Scientist: A leucine at the end of a helix offers a greasy foothold on our target, the HigA family addiction module antitoxin from Dyella.

The target sequence is: MCLTQLDPRLDVDPDTPLRRPGDVLLHDYMLPRDLSAAQLGRRTGVRASHLKGITLGTRRITPEIALRLACALEPTAFYWMALQWRFDLEKTQQQLTSRRASPKRASE

The starting minibinder, 85 residues long, is: SPPPTEEEIEEAAFDMNVLVYKFVRGEISAEEAKRRLRESGLSPRAKREGLQLLLALFERFGDEDLSVEALNLSEEFREQIAAMQ

Folding the sequences together gives this model.
């Protein structure tokens, strides 16, 4: 099955670099809406400091966080979890490929 | 003075990340970004450690979209923070 027949919400060209879930949250949802971490925190019930950590990548999007984000933003909890799962999966796949093949491109 | 908390360090890193993004998009000037950082209520140590965290995250996640302008502004932040101490 070719990649163009995957679920559109998960359709990712394997040659396109993955975006961190926190970058998507900050750059695609918070900043375009002029939505501060404090404002999103009030709408979601998540502490503003925790949201800031998520955007930096120091904290993961957990299922609870995904459900709370879905209460305030258009994407579903599934969308947020899929971003996190895809990022984790692709990074793990890169590590396994690097271990098996040992190519210099792993340092790109 | 007491060391900043992890929350204060992350807040500083978050603030600087937003400023860099707005600068790269042309929404604010470098001087405006530095002014907002200076006027932040966080301590100079929290800002210094927050910048170190932000730059480490940039390096670890290696985004080709991180422009020379973004790196130059980050260095200007470092110089400004050092002057506050």
């Amino acid at each position: 099955m070719c990649l163009t027949q995957l679920d559109p919400r998960l359709d990712v060209d394997p040659d396109t670099p993955l975006r961190r879930p926190g970058d998507v949250l900050l750059h695609d949802y918070m900043l375009p809406r002029d939505l501060s971490a404090a404002q999103l925190g009030r709408r979601t019930g998540v502490r503003a400091s925790h949201l800031k950590g998520i955007t930096l990548g120091t904290r993961r999007i957990t299922p609870e966080i995904a459900l709370r984000l879905a209460c305030a933003l258009e994407p579903t909890a599934f969308y947020w979890m899929a971003l996190q799962w895809r990022f984790d999966l692709e990074k793990t796949q890169q590590q396994l490929t690097s271990r098996r093949a040992s190519p210099k491109r792993a340092s790109e | 003075s007491p060391p900043p908390t992890e929350e204060e360090i992350e807040e500083a890193a978050f603030d600087m990340n937003v400023l860099v993004y707005k600068f790269v998009r042309g929404e604010i000037s470098a001087e405006e970004a530095k002014r907002r950082l200076r006027e932040s209520g966080l301590s100079p140590r929290a800002k210094r450690e927050g910048l170190q965290l932000l730059l480490a995250l940039f390096e670890r996640f290696g985004d080709e979209d991180l422009s020379v302008e973004a790196l130059n502004l980050s260095e200007e932040f470092r110089e400004q923070i050092a002057a506050m101490q």

How do they meet?

Colleague: All structures and binding outcomes here are computed predictions, and none is measured in an assay. That leucine is target L56, covered by binder A13 and L57. Along binder helix 1, F14 rests against target L26, K52 and T55, while V18 and Y21 meet target L31. Binder E10 and E11 form salt bridges with target R59 and K52 respectively. From helix 3, binder F61 reaches target R20 and F87.

Scientist: Let's compare each step with the incumbent, the best design so far. What does E7→Y + F14→W + L53→H do?

Colleague: It is predicted to be very damaging. The binder can no longer be placed reliably. E7 originally touches target S49 and L53 has no steady partner. Tryptophan may be too bulky for the site of F14, but the mutations can't be separated.

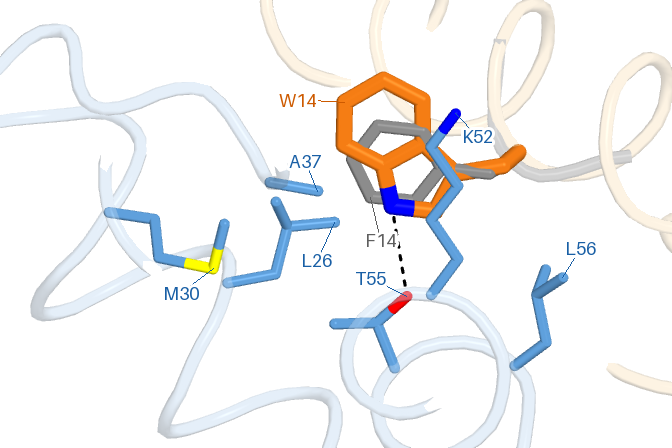
Binder F14→W near target L26, K52 and T55, with the old side chain gray, the new one orange and target residues blue. Only one of the repeated predictions is pictured each time, with dashes for its possible hydrogen bonds; only those that persist from model to model count as bonds in the text.

Scientist: And E10→S + L53→Y + L54→Y?

Colleague: The modelled interface deteriorates sharply, leaving no trustworthy pose. Serine gives up the charge that pairs E10 with target R59, and the tyrosines may crowd helix 3 near target L56.

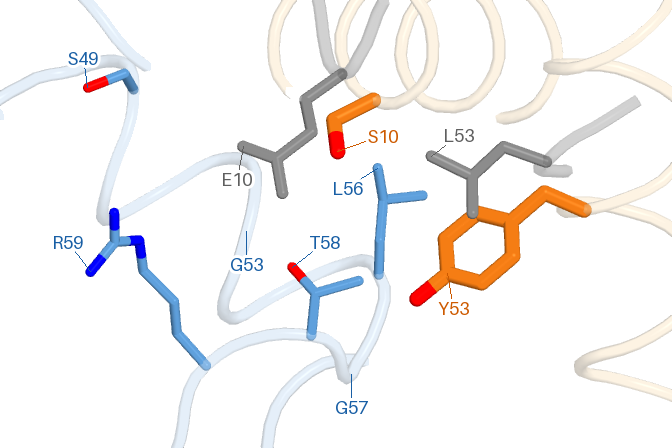
Binder E10→S + L53→Y near target L56, T58 and R59.

Scientist: What about N17→Q + K22→R + L57→Q?

Colleague: That is predicted to boost binding greatly, and it becomes the incumbent. Where N17 only grazes target L26, Q17 lies against L26 and L56 and hydrogen-bonds to the T55 backbone. R22, unlike the lysine, meets target L31 and forms a salt bridge with D34. Binder Y21 also gains a hydrogen bond to target D23. The longer reach along helix 1 seems to outweigh the looser contact of Q57 with target L56 and T58.

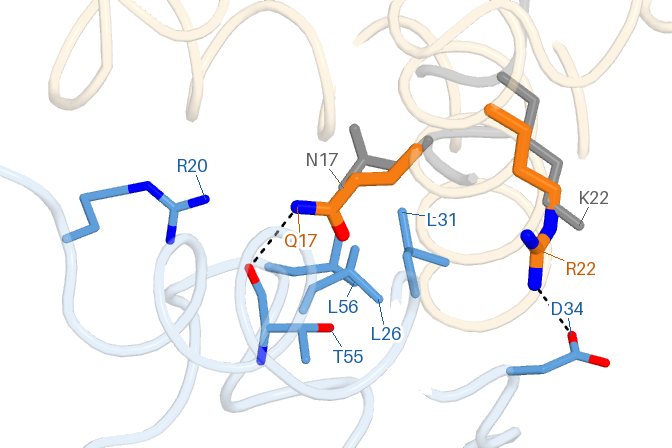
Binder N17→Q + K22→R beside target L26, L31, D34, T55 and L56.

Scientist: How does Y21→V + R22→N + R60→Q fare?

Colleague: Predicted binding weakens greatly. V21 still touches target H27 and L31 but loses D23 and L26, and N22 drops the bridge to target D34. Removing the charge of R60 near target K91 apparently can't make up for those shorter side chains.

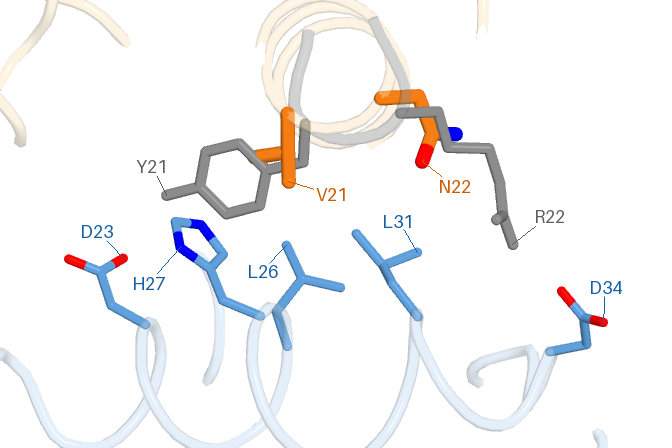
Binder Y21→V + R22→N with target D23, H27, L31 and D34.

Scientist: Y21→Q + R25→I + R60→Y?

Colleague: It is predicted to be very harmful. Q21 also loses target D23 and L26, and I25 gives up the arginine's contact with target L31 and P32. Y60 engages target K91, but the helix 1 losses probably matter more.

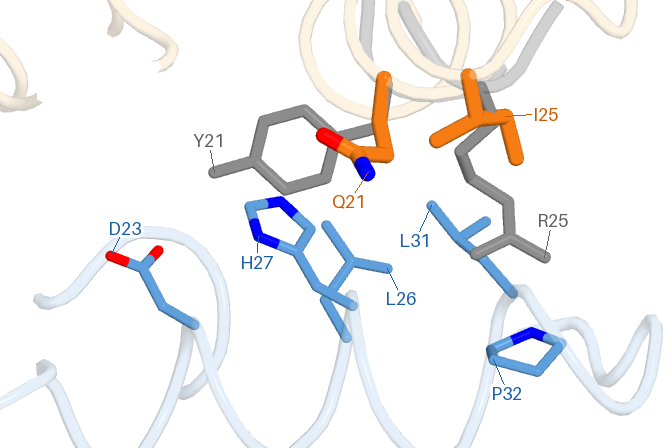
Binder Y21→Q + R25→I with target D23, H27, L31 and P32.

Scientist: What happens with A13→Y + F14→M + Q57→Y?

Colleague: The modelled interface deteriorates severely, and the binder's position becomes uncertain. Tyrosine may not fit where A13 meets target L56, and methionine lacks the flat ring that F14 lays against the target.

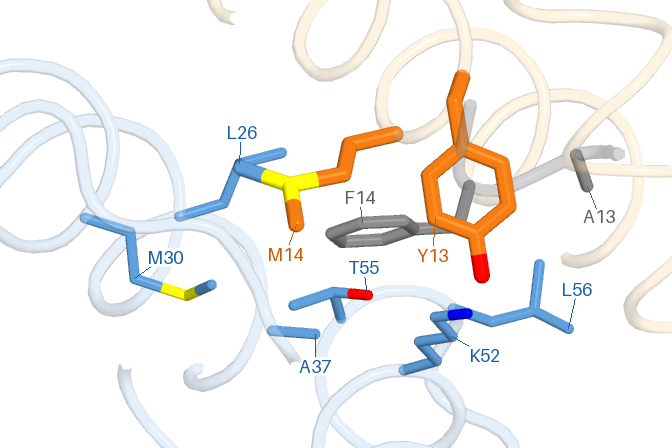
Binder F14→M + A13→Y near target L26, K52, T55 and L56.

Scientist: And E11→I + L54→R + E64→H?

Colleague: This is predicted to diminish binding greatly. I11 stays marginal to target K52, R54 loses a faint contact with target L56, and loop residue 64 trades target P17 for R19. The cost may be indirect, since binder Q17 and Y21 lose their hydrogen bonds to the target's T55 backbone and D23.

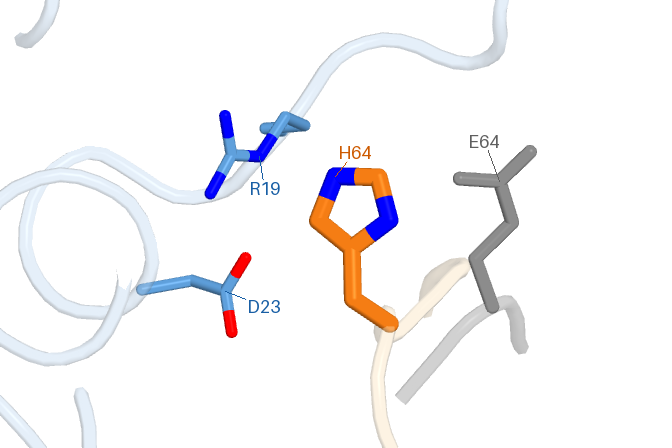
Binder E64→H near target R19 and D23, with the old binder laid onto the new pose.

Scientist: What comes of A13→M + R60→E + D65→Y?

Colleague: It is predicted to be highly damaging. M13 still meets target L56, E60 only brushes target K91, and Y65 gains a hydrogen bond to target H27. Binder Q17 loses its bond to the target backbone, but the contacts hardly explain so large a drop.

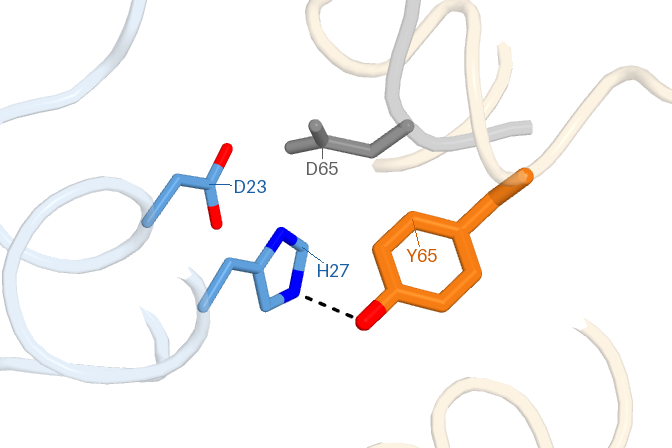
Binder D65→Y beside target D23 and H27.

Scientist: A13→L + R60→Y + F61→E?

Colleague: Predicted binding falls steeply, with no dependable placement. Glutamate puts a charge where F61 lies against target R20, F87 and K91, and leucine adds bulk against target L56. Either could contribute.

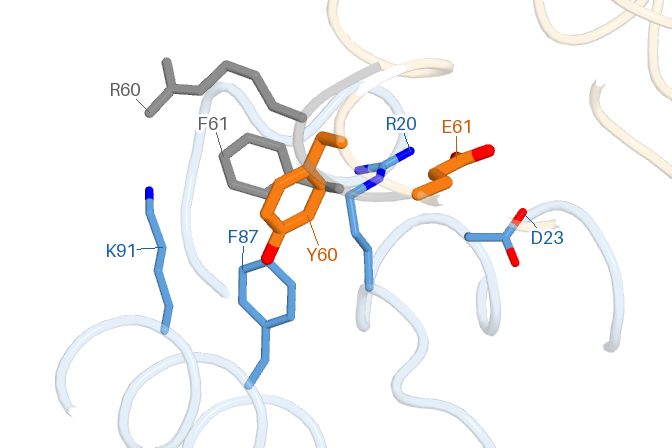
Binder F61→E + R60→Y laid onto the earlier pose, near target R20, F87 and K91.

Scientist: How about E11→D + D63→S?

Colleague: The modelled interface improves, and both mutations are carried forward. D11 forms a salt bridge with target K52, which E11 only skims in the previous incumbent. Position 63 has no steady partner before or after, so a better placed acid is the likelier explanation.

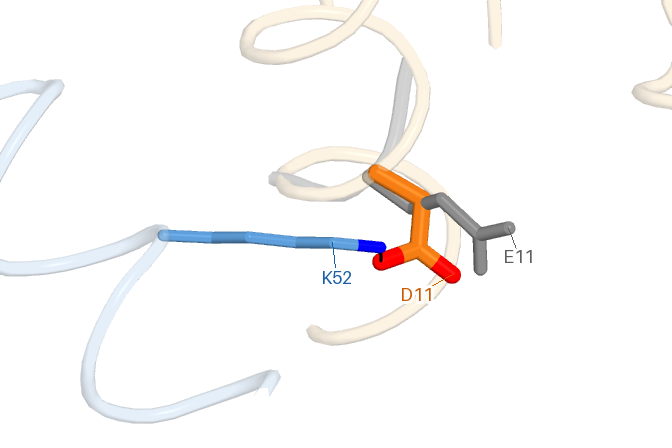
Binder E11→D beside target K52.

Scientist: And D11→T + F14→Q + L53→V?

Colleague: That is predicted to be severely harmful, and no reliable pose emerges. Threonine removes the charge facing target K52, while glutamine offers a polar group to a patch previously covered by an aromatic ring. L53 has only slight contact with target L56 and T58 to lose.

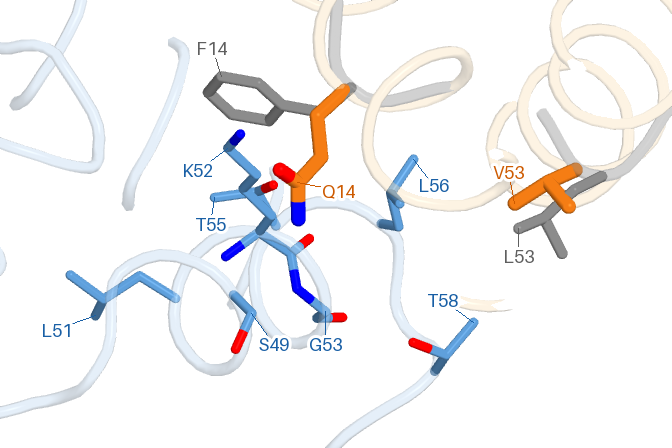
Binder F14→Q + L53→V laid onto the earlier pose, near target K52, T55, L56 and T58.

Scientist: What does E7→V + R25→Q + D65→E do?

Colleague: It is predicted to weaken binding. R25 hydrogen-bonds to the backbone of target H27 and lies along L31 and P32, and glutamine keeps none of this. Positions 7 and 65 lack steady contacts in either design, which points toward the lost arginine.

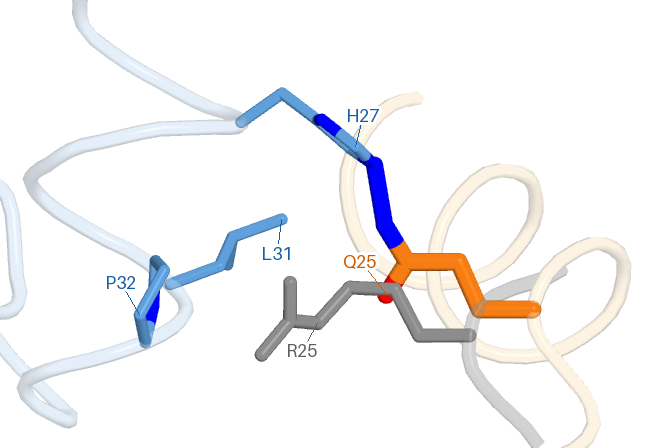
Binder R25→Q near target H27, L31 and P32.

Scientist: R22→N + F58→L + D65→E?

Colleague: The combination is predicted to be harmless but no better, so the incumbent stays. N22 keeps target L31 and loses the bridge to D34, while E65 gains one with target R19, perhaps in compensation. Binder residue 58 remains at the fringe of target R20.

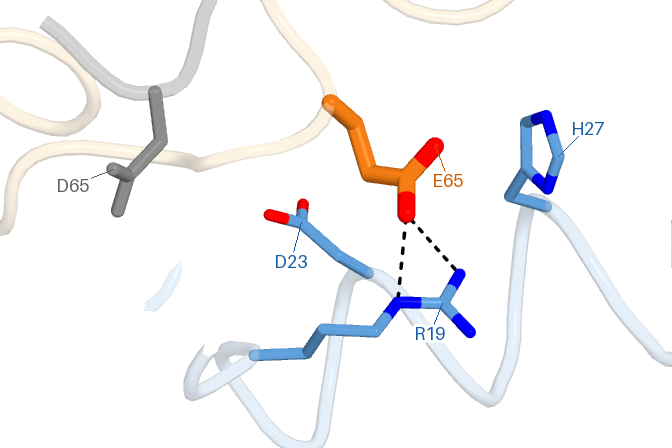
Binder D65→E near target R19, D23 and H27, with the old binder laid onto the new pose.

Scientist: What about D11→E + Q17→M + Q57→L?

Colleague: The modelled interface deteriorates greatly. The binder adopts a different pose, with M17 and L57 against target F78 and A82, and E11 parted from target K52. Methionine can't reproduce the hydrogen bonds of Q17 to target D23 and T55. Such directional bonds may help specify the site, whereas greasy side chains can settle on other patches.

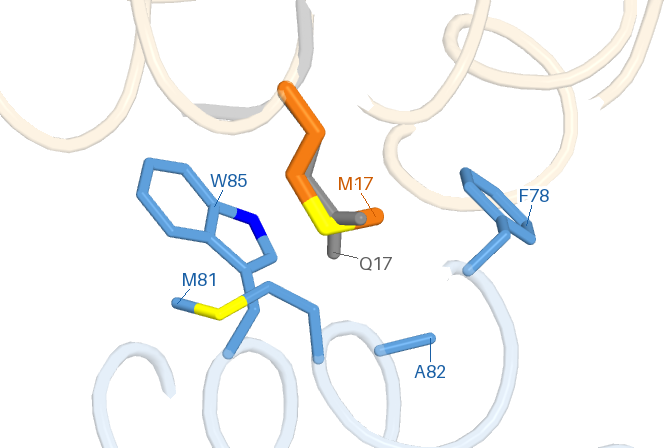
Binder Q17→M near target F78, M81 and A82, with the old binder laid onto the new pose.

Scientist: And A13→I + F14→V + F61→E?

Colleague: It is predicted to diminish binding drastically, leaving the pose unresolved. The aromatic rings facing target L26 and F87 both disappear, and beta-branched isoleucine and valine may also suit helix 1 poorly.

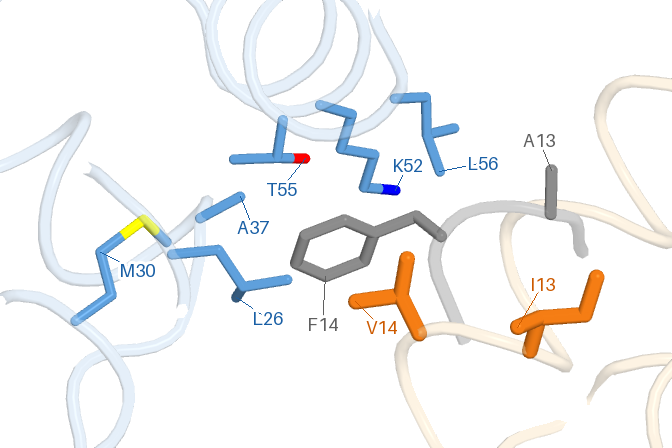
Binder F14→V + A13→I near target L26, K52, T55 and L56.

Scientist: How does Q52→R + F58→W + F61→N fare?

Colleague: This step is predicted to be advantageous and becomes the incumbent. Binder R52 and W58 make no steady target contact. N61 keeps target F87 but leaves R20, which now hydrogen-bonds with the backbone of binder G62, so the smaller residue may let the loop settle. Binder Q17 loses its bond to the target backbone and Y21 its bond to target D23, so neither seems essential.

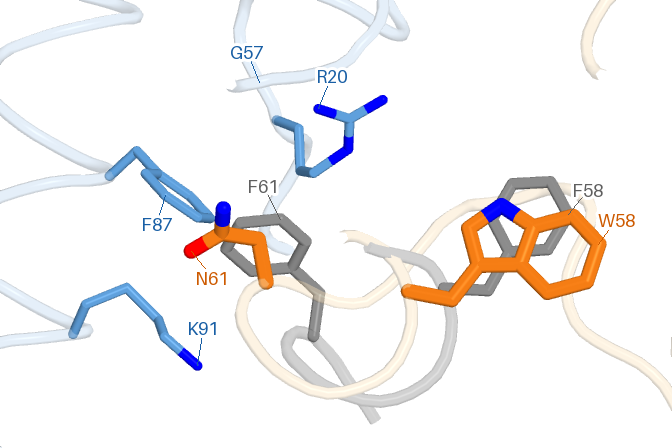
Binder F61→N + F58→W with target R20, F87 and K91.

Scientist: E7→K + E64→Q?

Colleague: Predicted binding is essentially unchanged, and the incumbent stays. K7 leaves target S49, and Q64 gives up the glutamate's bonds to target R19, D23 and H27. Relief of repulsion near target D23, which binder Y21 hydrogen-bonds again, may offset that.

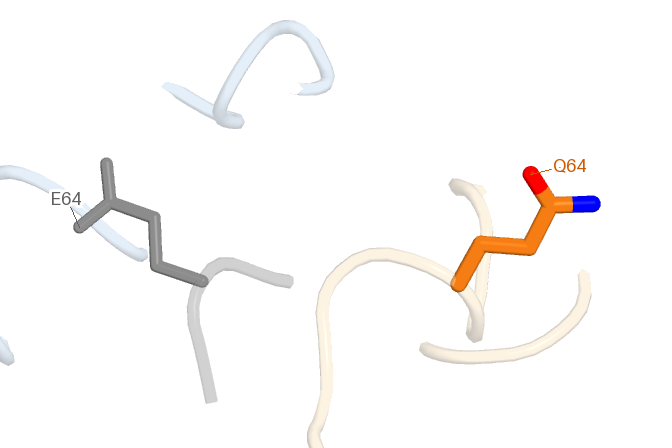
Binder E64→Q, with the old binder laid onto the new pose.

Scientist: What happens with E10→Q + Q17→S + N61→V?

Colleague: It is predicted to be harmful. Q10 trades the bridge to target R59 for contacts with S49 and K52. S17 loses the hydrogen bond to target T55 and scarcely reaches L26 and L56, probably because it is too short. V61 touches target R20 and F87, but binder G62 loses its bond to that arginine.

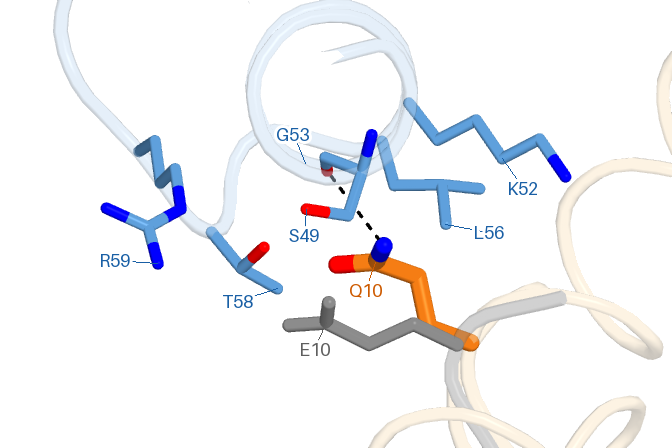
Binder E10→Q near target S49, K52 and R59.

Scientist: And D11→N + E64→D?

Colleague: The pair is predicted to be tolerated, without displacing the incumbent. N11 replaces the salt bridge to target K52 with a hydrogen bond, and D64 keeps the links to target R19, D23 and H27. Preserving those partners probably explains the tie.

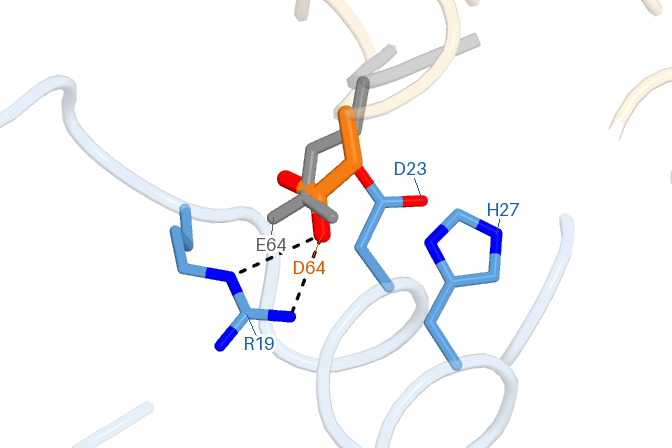
Binder E64→D beside target R19, D23 and H27.

Scientist: Which design comes out best overall?

Colleague: The one carrying E11→D + N17→Q + K22→R + Q52→R + L57→Q + F58→W + F61→N + D63→S. It is predicted to bind far better than the start, with a confidently modelled interface.

Its sequence is: SPPPTEEEIEDAAFDMQVLVYRFVRGEISAEEAKRRLRESGLSPRAKREGLRLLLAQWERNGSEDLSVEALNLSEEFREQIAAMQ

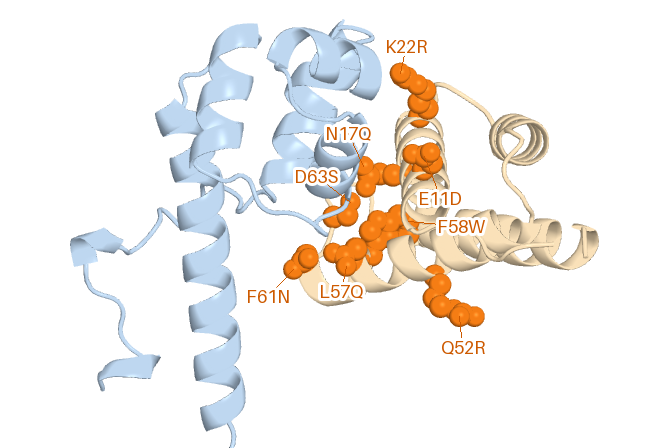
The final complex, with the target pale blue, the binder pale orange and side chains that differ from the start as orange spheres.

Scientist: So what does this target want from a binder?

Colleague: Every step combines mutations, so single-residue preferences are inferences. The predictions favor a helix covering target L26, L31 and L56, with small A13, aromatic F14, hydrophobic V18 and aromatic Y21. They favor glutamine at binder position 17, long enough to reach the leucines and able to hydrogen-bond to target T55. Binder R25 looks useful in earlier designs, though it isn't among the final design's main contacts.

Around that core, binder acids at 10 and 11 suit target R59 and K52, although asparagine at 11 appears tolerated. Binder N61 meets target F87, and the following loop supplies polar partners for target R19, R20, D23 and H27, with some freedom at position 64.

The predictions disfavor combinations that enlarge binder A13, replace F14 or Y21, make Q17 short or greasy, or put glutamate at 61.